Interviewer: How does a nanobody grip a site that combines a beta strand, whose backbone needs hydrogen-bond partners, with greasy helix side chains and nearby charges? The target is a putative bacterial pterin-4-alpha-carbinolamine dehydratase.

Its sequence is: MNSDTIAERLRGLAGWSLSGNAIAKEFRFPDFDAAMAFVNAVADIAREEDHHPDLEVGYSRVRVSYTTHSAGGLSERDFASATRVEQLPGR

The starting nanobody is: QVQLQESGGGLVQPGGSLRLSCAASGRIDSSDNMSWFRQAPGKEREFVATALYDPRIRFYADSVQGRFTVSRDNAKNTVYLQMNSLKPEDTAVYYCAIGKSPRDEAGMDYWGQGTQVTVSS

Modelled complex:
């Protein structure tokens, strides 16, 4: 996926940014229970899409990163999964 | 039985970096998490970071998130802790642990002997 296409798709995803060969966003929560509920919801999306993120889970923060290793970088699946994550209630 | 061997501790200046390693001998399966804890003098041992068997999932204490990176090599049964932007408050004995909990000390089954990290000018 070329850089112009990446920039266009990122404009549609508030708060997501390019990080190496991945797109990533940090989500914040009031406590660990809320963070874990979000982690589990993201895991459900990954199972449904058969496309799994990298997750860095803090006490009140979760960083979600998507990349497509078989594509050697970003693919449409990464942006589709990120869009699904943005649609989660109560994030 | 599982035995844990930490290495890589030392003295470093504020703002510096260190990389800790912990090799596990014995049987580890996909339900075992590999964790780092630390204990400063006069304080309780506290959670630092955990790598799940799935290397894409990592847990961090808020005080180290963004500065420390935990990683795991399942082929070598080894967990690493890359510590960047070190501060004097990071001074502690760092322990490797294996258990079923992603961050709770009570959920750890095995502990290493610890390695000293000192951040001082």

Designer: Structures and outcomes here are all computed, with nothing measured by experiment. Numbering runs sequentially along each chain, without an antibody scheme. At the start, the binder's CDR2 and adjoining framework pair backbone to backbone with target Leu55 and Val57, while CDR3 lies against aromatic rings nearby. Each candidate is compared with the best design so far, the incumbent.

Interviewer: Binder Arg103, in CDR3, rests against target Phe32 and Tyr59. What does R103D do?

Designer: Computed binding drops sharply, and no reliable pose emerges. Aspartate is short and negative, probably a poor substitute for a long cation beside aromatic rings.

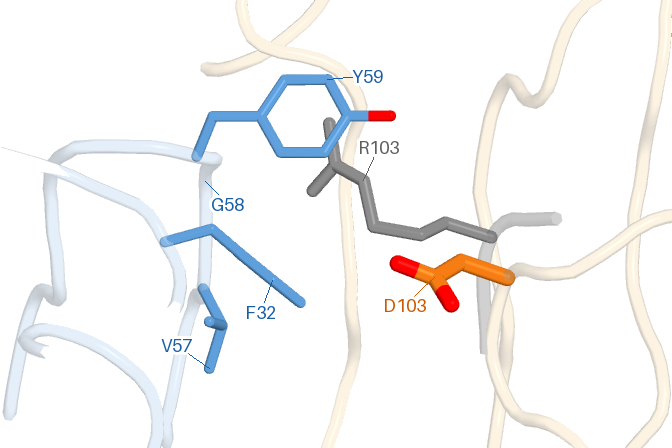
R103D near target Phe32 and Tyr59, with the old side chain gray, the new one orange and target residues blue. These views use one predicted model apiece and draw its polar contacts as dashes; only those that persist from model to model count as bonds in the text.

Interviewer: And R103L, offering those rings a hydrocarbon?

Designer: It ranks far lower, with an uncertain placement. Greasiness alone apparently cannot replace arginine here.

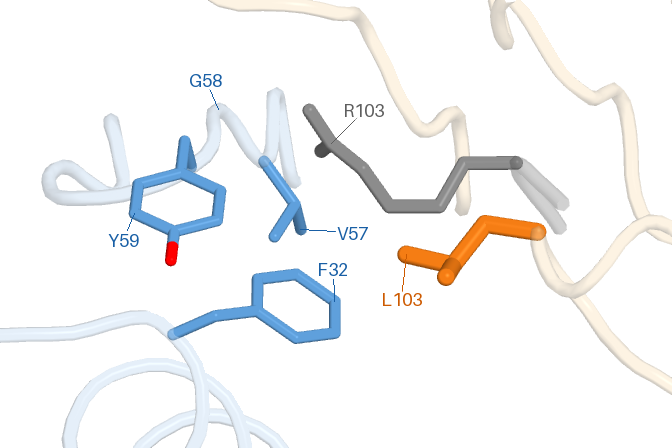
R103L beside target Phe32, Val57 and Tyr59.

Interviewer: In CDR2, binder Phe59 touches target Phe32, Met36 and Val57. What about F59G?

Designer: Predicted binding is much weaker, and the model settles on no pose. Removing the side chain likely leaves that hydrophobic patch uncovered and loosens the backbone.

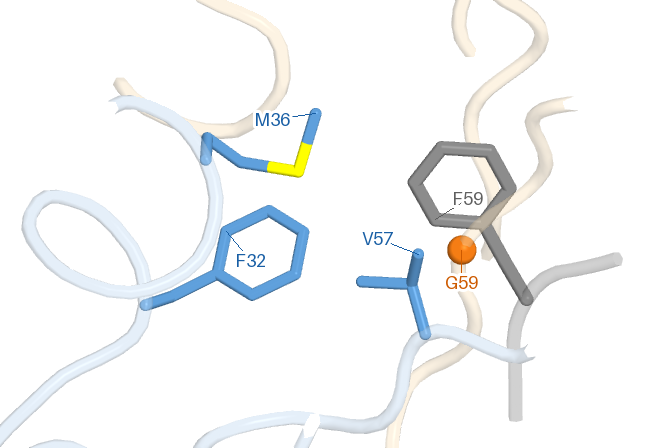
F59G with target Phe32, Met36 and Val57.

Interviewer: Binder Arg58, also in CDR2, makes backbone hydrogen bonds to target Leu55 and Val57 and a salt bridge to Glu56. How does R58I fare?

Designer: It is predicted to be very harmful, leaving no trustworthy complex. Isoleucine suits strands, but it cannot pair with an acid, which may be the cost.

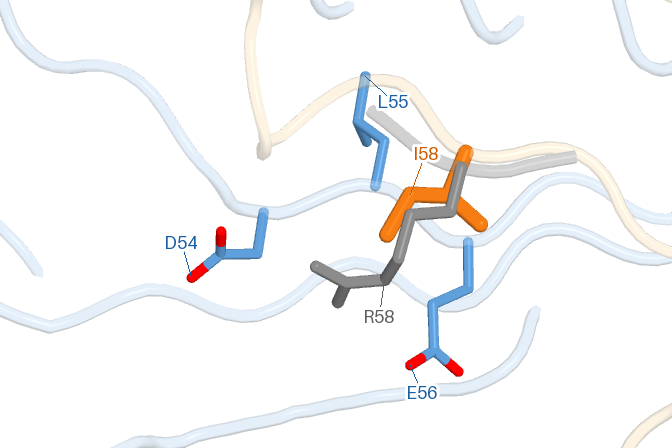
R58I, laid onto the earlier design's pose, near target Asp54, Leu55 and Glu56.

Interviewer: Back at binder Arg103, against target Phe32 and Tyr59, what happens with R103P?

Designer: Computed binding goes far down, without a dependable pose. Proline lacks arginine's reach and charge, and may also bend the loop differently.

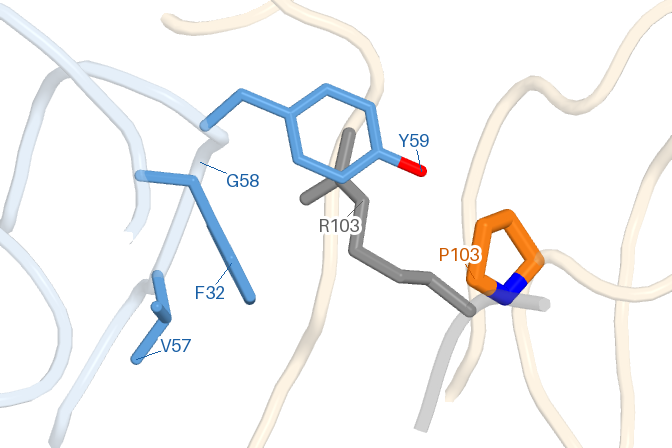
R103P near target Phe32, Gly58 and Tyr59.

Interviewer: R58D reverses the binder charge that pairs with target Glu56. The result?

Designer: The candidate ranks much lower and cannot be placed with confidence. An acid facing target Asp54 and Glu56 would plausibly be repelled.

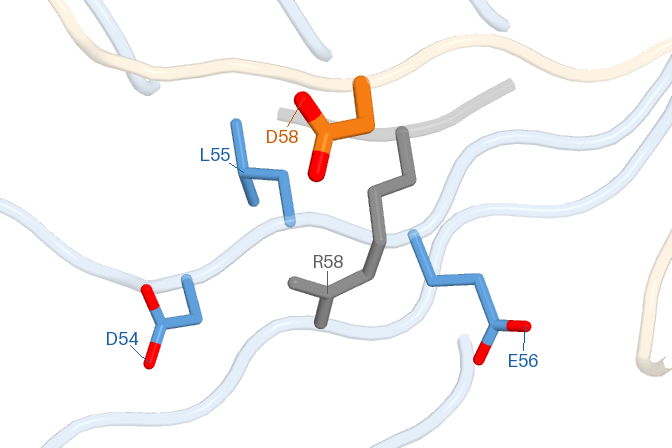
R58D beside target Asp54, Leu55 and Glu56.

Interviewer: F59Y adds a hydroxyl to the binder ring that meets target Phe32, Met36 and Val57. What follows?

Designer: It is predicted to impair binding severely, and the pose becomes uncertain. The patch may lack room for the hydroxyl, or a hydrogen-bond partner for it.

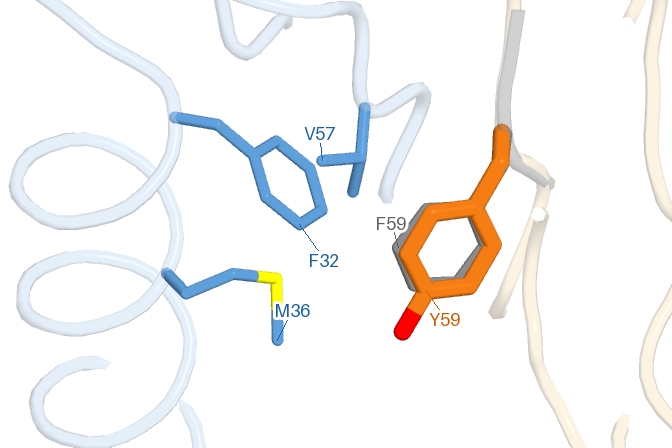
F59Y, laid onto the earlier design's pose, with target Phe32, Met36 and Val57.

Interviewer: Binder Arg56, in CDR2, leans on target His52 and bonds through its backbone to Leu55. What of R56I?

Designer: Predicted binding is far weaker, with no convincing pose. A short, branched side chain may cover the histidine less well than arginine's flat tip.

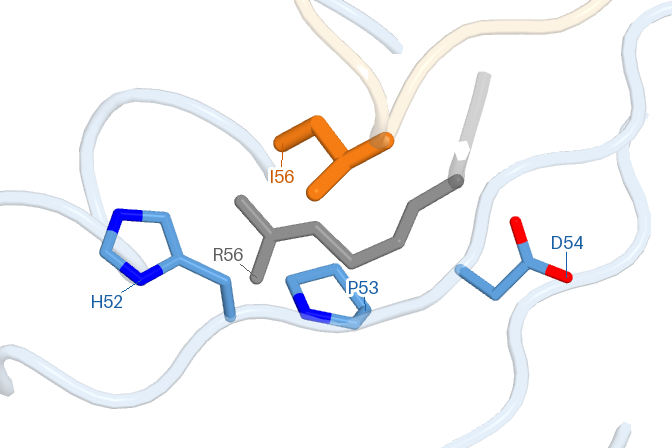
R56I near target His52, Pro53 and Asp54.

Interviewer: R103K keeps the binder's positive charge beside target Phe32 and Tyr59. How does it compare?

Designer: It ranks far lower, and no clear complex forms in the model. Charge alone seems insufficient; arginine's planar guanidinium group may lie against rings in a way lysine's amine cannot.

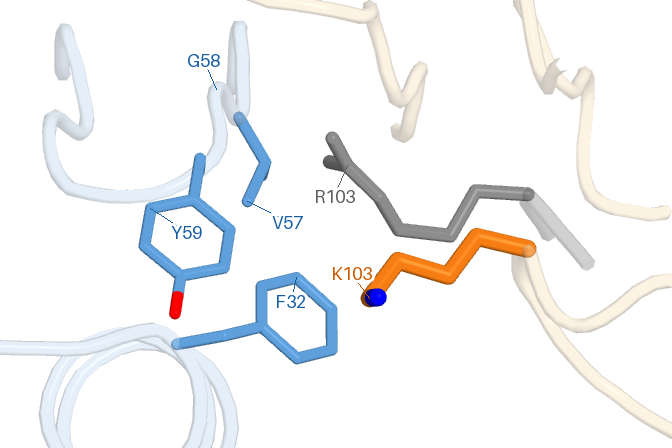
R103K beside target Phe32, Val57 and Tyr59.

Interviewer: Binder Leu52, in CDR2, has no consistent contact with the target. What does L52G do?

Designer: Computed binding falls steeply, and the placement is unreliable. Target contacts don't explain this. Perhaps the leucine supports the loop's shape.

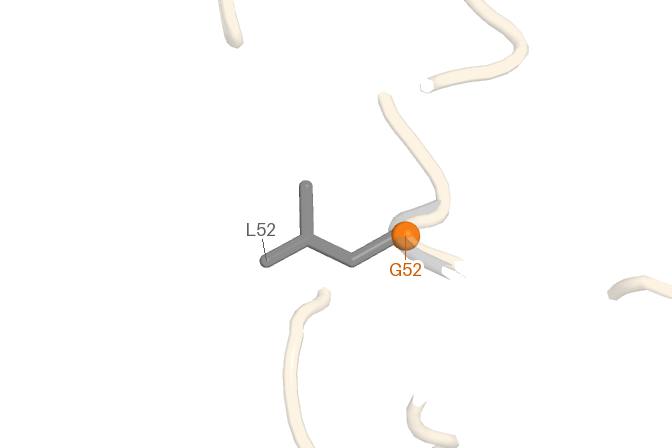
L52G, laid onto the earlier design's pose, with no target residue close enough to be drawn.

Interviewer: What about R56Y, at the binder arginine that touches target His52?

Designer: Predicted binding is stronger, and this becomes the incumbent. Tyrosine keeps the His52 contact and the backbone bond to target Leu55. Elsewhere, binder Ile57 gains contact with target Leu55, and binder Arg58 forms a salt bridge with target Asp54. A ring probably fits well against the histidine and may settle the neighboring strand.

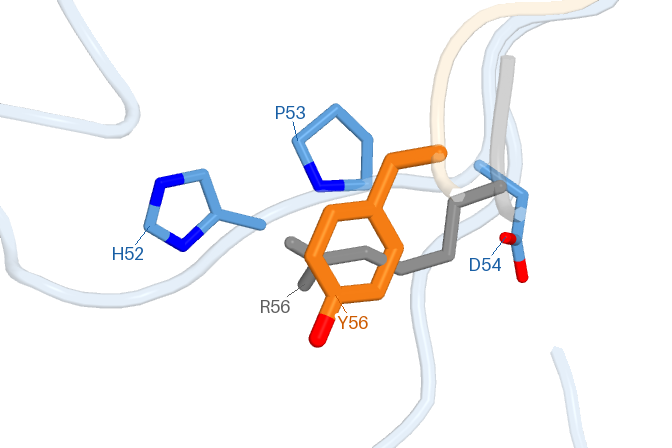
R56Y with target His52, Pro53 and Asp54.

Interviewer: With binder Tyr56 in place, Arg58 pairs with target Asp54 and keeps its backbone bonds. And R58L?

Designer: The change is predicted to be strongly harmful, with no credible pose. Leucine, like isoleucine and aspartate, removes the positive charge, suggesting that this acidic stretch favors a cation.

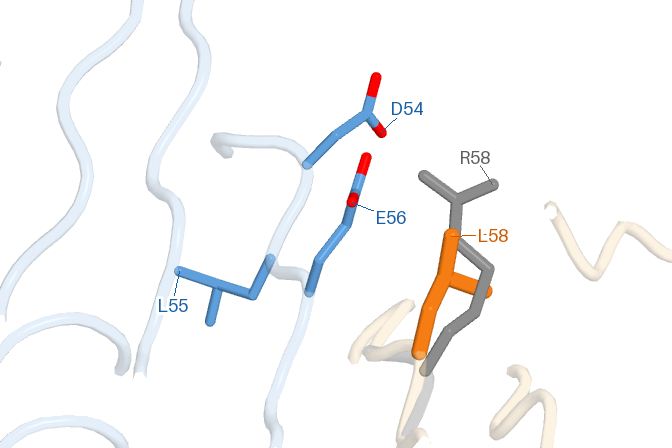
R58L near target Asp54, Leu55 and Glu56.

Interviewer: F59I swaps the binder's ring on target Phe32, Met36 and Val57 for a branched hydrocarbon. How does it rank?

Designer: Higher, so it joins Tyr56 in the incumbent. Isoleucine touches the same residues, although binder Tyr60 stops packing against target Glu56. The contacts don't explain the gain, but isoleucine may fit more snugly while favoring a strand conformation.

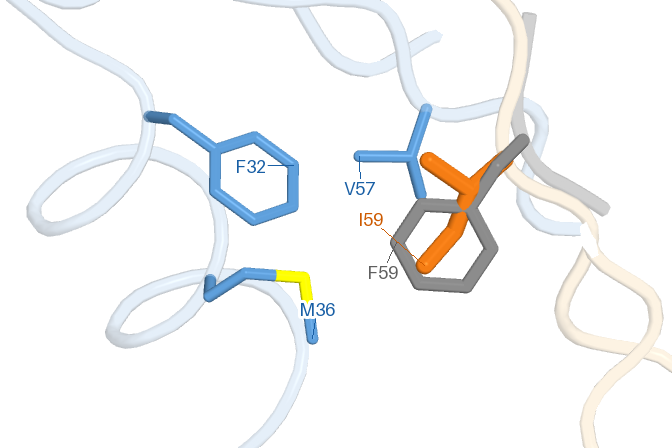
F59I among target Phe32, Met36 and Val57.

Interviewer: Then I59S, at the binder isoleucine now covering that patch?

Designer: Computed binding goes down heavily, and the pose is in doubt. Small, polar serine presumably leaves the patch bare, much as glycine would.

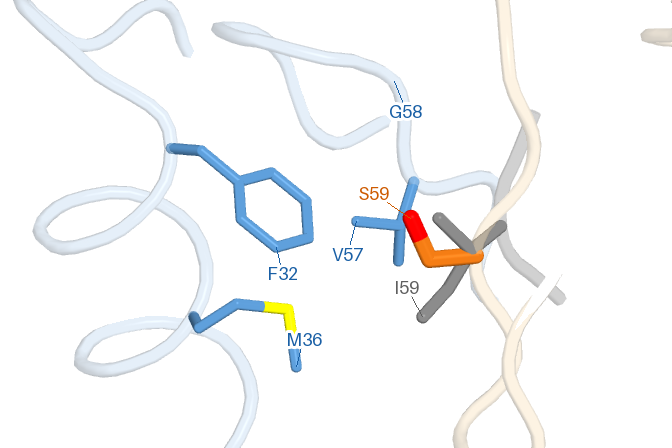
I59S with target Phe32, Met36 and Val57.

Interviewer: Binder Ile57, in CDR2, sits against target Val39 and Leu55. What is predicted for I57R?

Designer: Much weaker binding, with no dependable arrangement. The change probably pushes a bulky charge into a nonpolar contact between helix and strand.

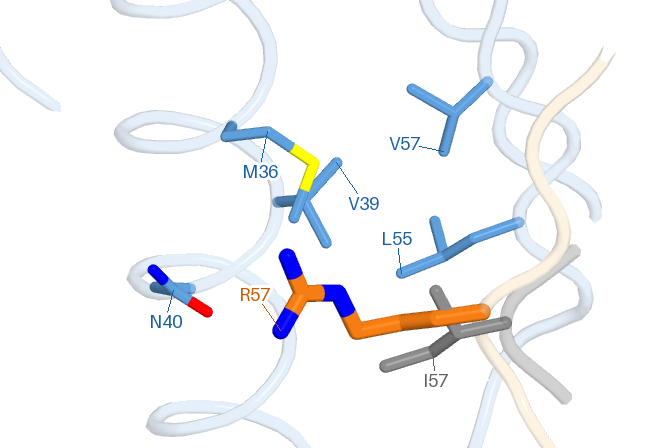
I57R, laid onto the earlier design's pose, near target Met36, Val39 and Leu55.

Interviewer: In the incumbent, binder Tyr56 touches target His52, Pro53 and Leu55, with a backbone bond to Leu55. What about Y56T?

Designer: It ranks far lower. The backbone bond survives, but the side-chain packing disappears. Threonine seems too short, and strand pairing evidently does not make up for it.

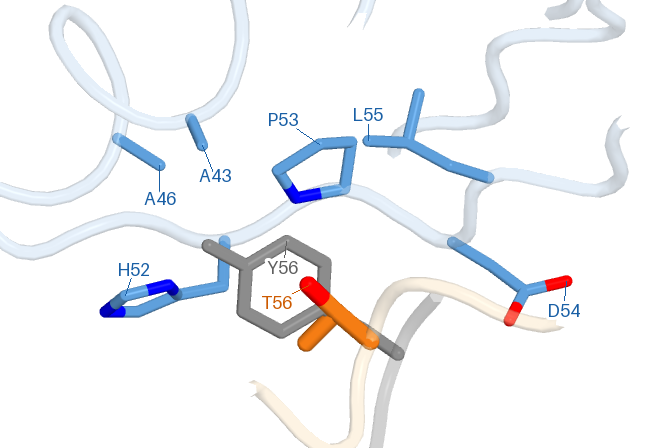
Y56T near target His52, Pro53 and Leu55.

Interviewer: And Y56L, putting leucine in place of the binder ring on those residues?

Designer: It is predicted to impair binding greatly, and no firm pose is found. Together with isoleucine, it suggests that a broad, flat shape matters more here than hydrophobicity alone.

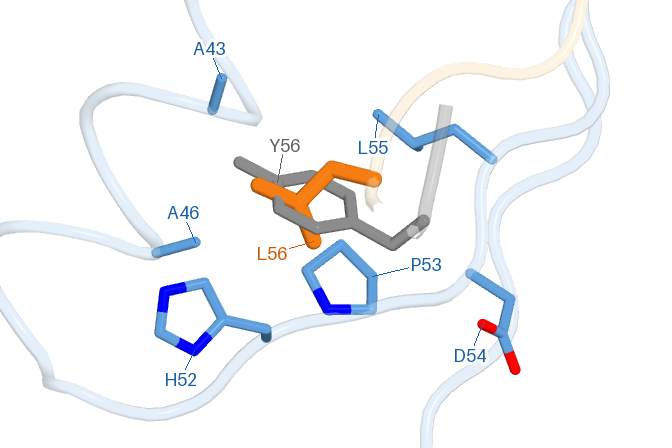
Y56L beside target His52, Pro53 and Leu55.

Interviewer: Y56W enlarges the binder ring that meets target His52, Pro53 and Leu55. What happens?

Designer: Computed binding goes up, making this the incumbent. Tryptophan retains those contacts and the backbone bond, and also reaches target Ala43 and Ala46. Its fused rings likely span the gap to the helix, where small alanines leave room.

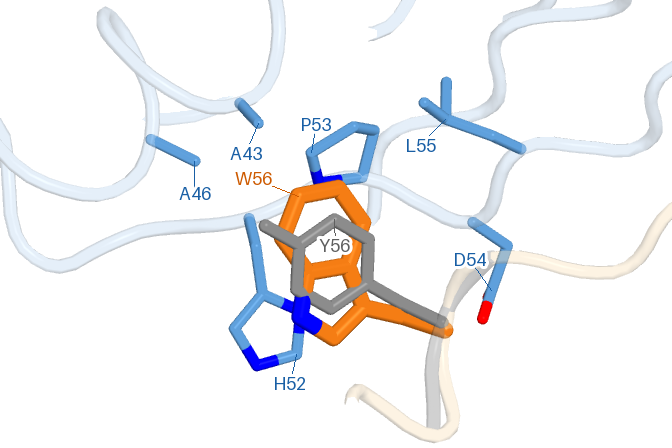
Y56W with target Ala43, Ala46, His52, Pro53 and Leu55.

Interviewer: Binder Arg103 still lies on target Phe32 and Tyr59. How does R103S do?

Designer: Predicted binding is far weaker, so arginine stays. Serine touches target Phe32 but loses Tyr59, probably lacking the length and flat surface to engage both.

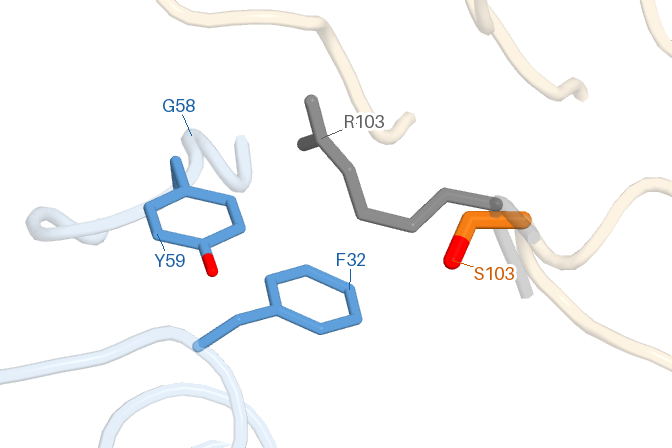
R103S near target Phe32, Gly58 and Tyr59.

Interviewer: Which design is best overall?

Designer: The one carrying R56W, reached through tyrosine, and F59I. It ranks far higher than the start, with a confidently predicted interface.

Its sequence is: QVQLQESGGGLVQPGGSLRLSCAASGRIDSSDNMSWFRQAPGKEREFVATALYDPWIRIYADSVQGRFTVSRDNAKNTVYLQMNSLKPEDTAVYYCAIGKSPRDEAGMDYWGQGTQVTVSS

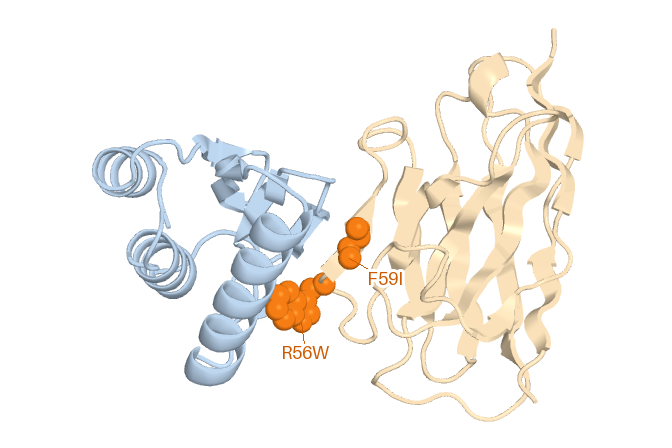
The final complex, target pale blue and binder pale orange, with side chains that differ from the start as orange spheres.

Interviewer: What does this target want from a binder?

Designer: The predictions favor strand pairing, from binder positions 56, 58 and 60 to target Leu55 and Val57, supported by well-fitted side chains. Binder position 56 does best with a large aromatic reaching from target His52 to the helix alanines. Binder Ile57 covers target Val39 and Leu55, and a compact hydrophobe at binder position 59 suits target Phe32, Met36 and Val57.

Arginine is favored at binder position 58, near the target's acids, although the final model shows no salt bridge there. It is also favored at 103, against target Phe32 and Tyr59, with binder Pro102 adding contact to Phe32. Binder framework residues Asp62 and Gln65 make polar contacts with target Arg61, but their importance is untested.

The predictions argue against aliphatic or small side chains at binder position 56, arginine at 57, glycine or hydroxyl-bearing residues at 59, and glycine at 52. They also disfavor every replacement tried for Arg58 and Arg103, including lysine at 103.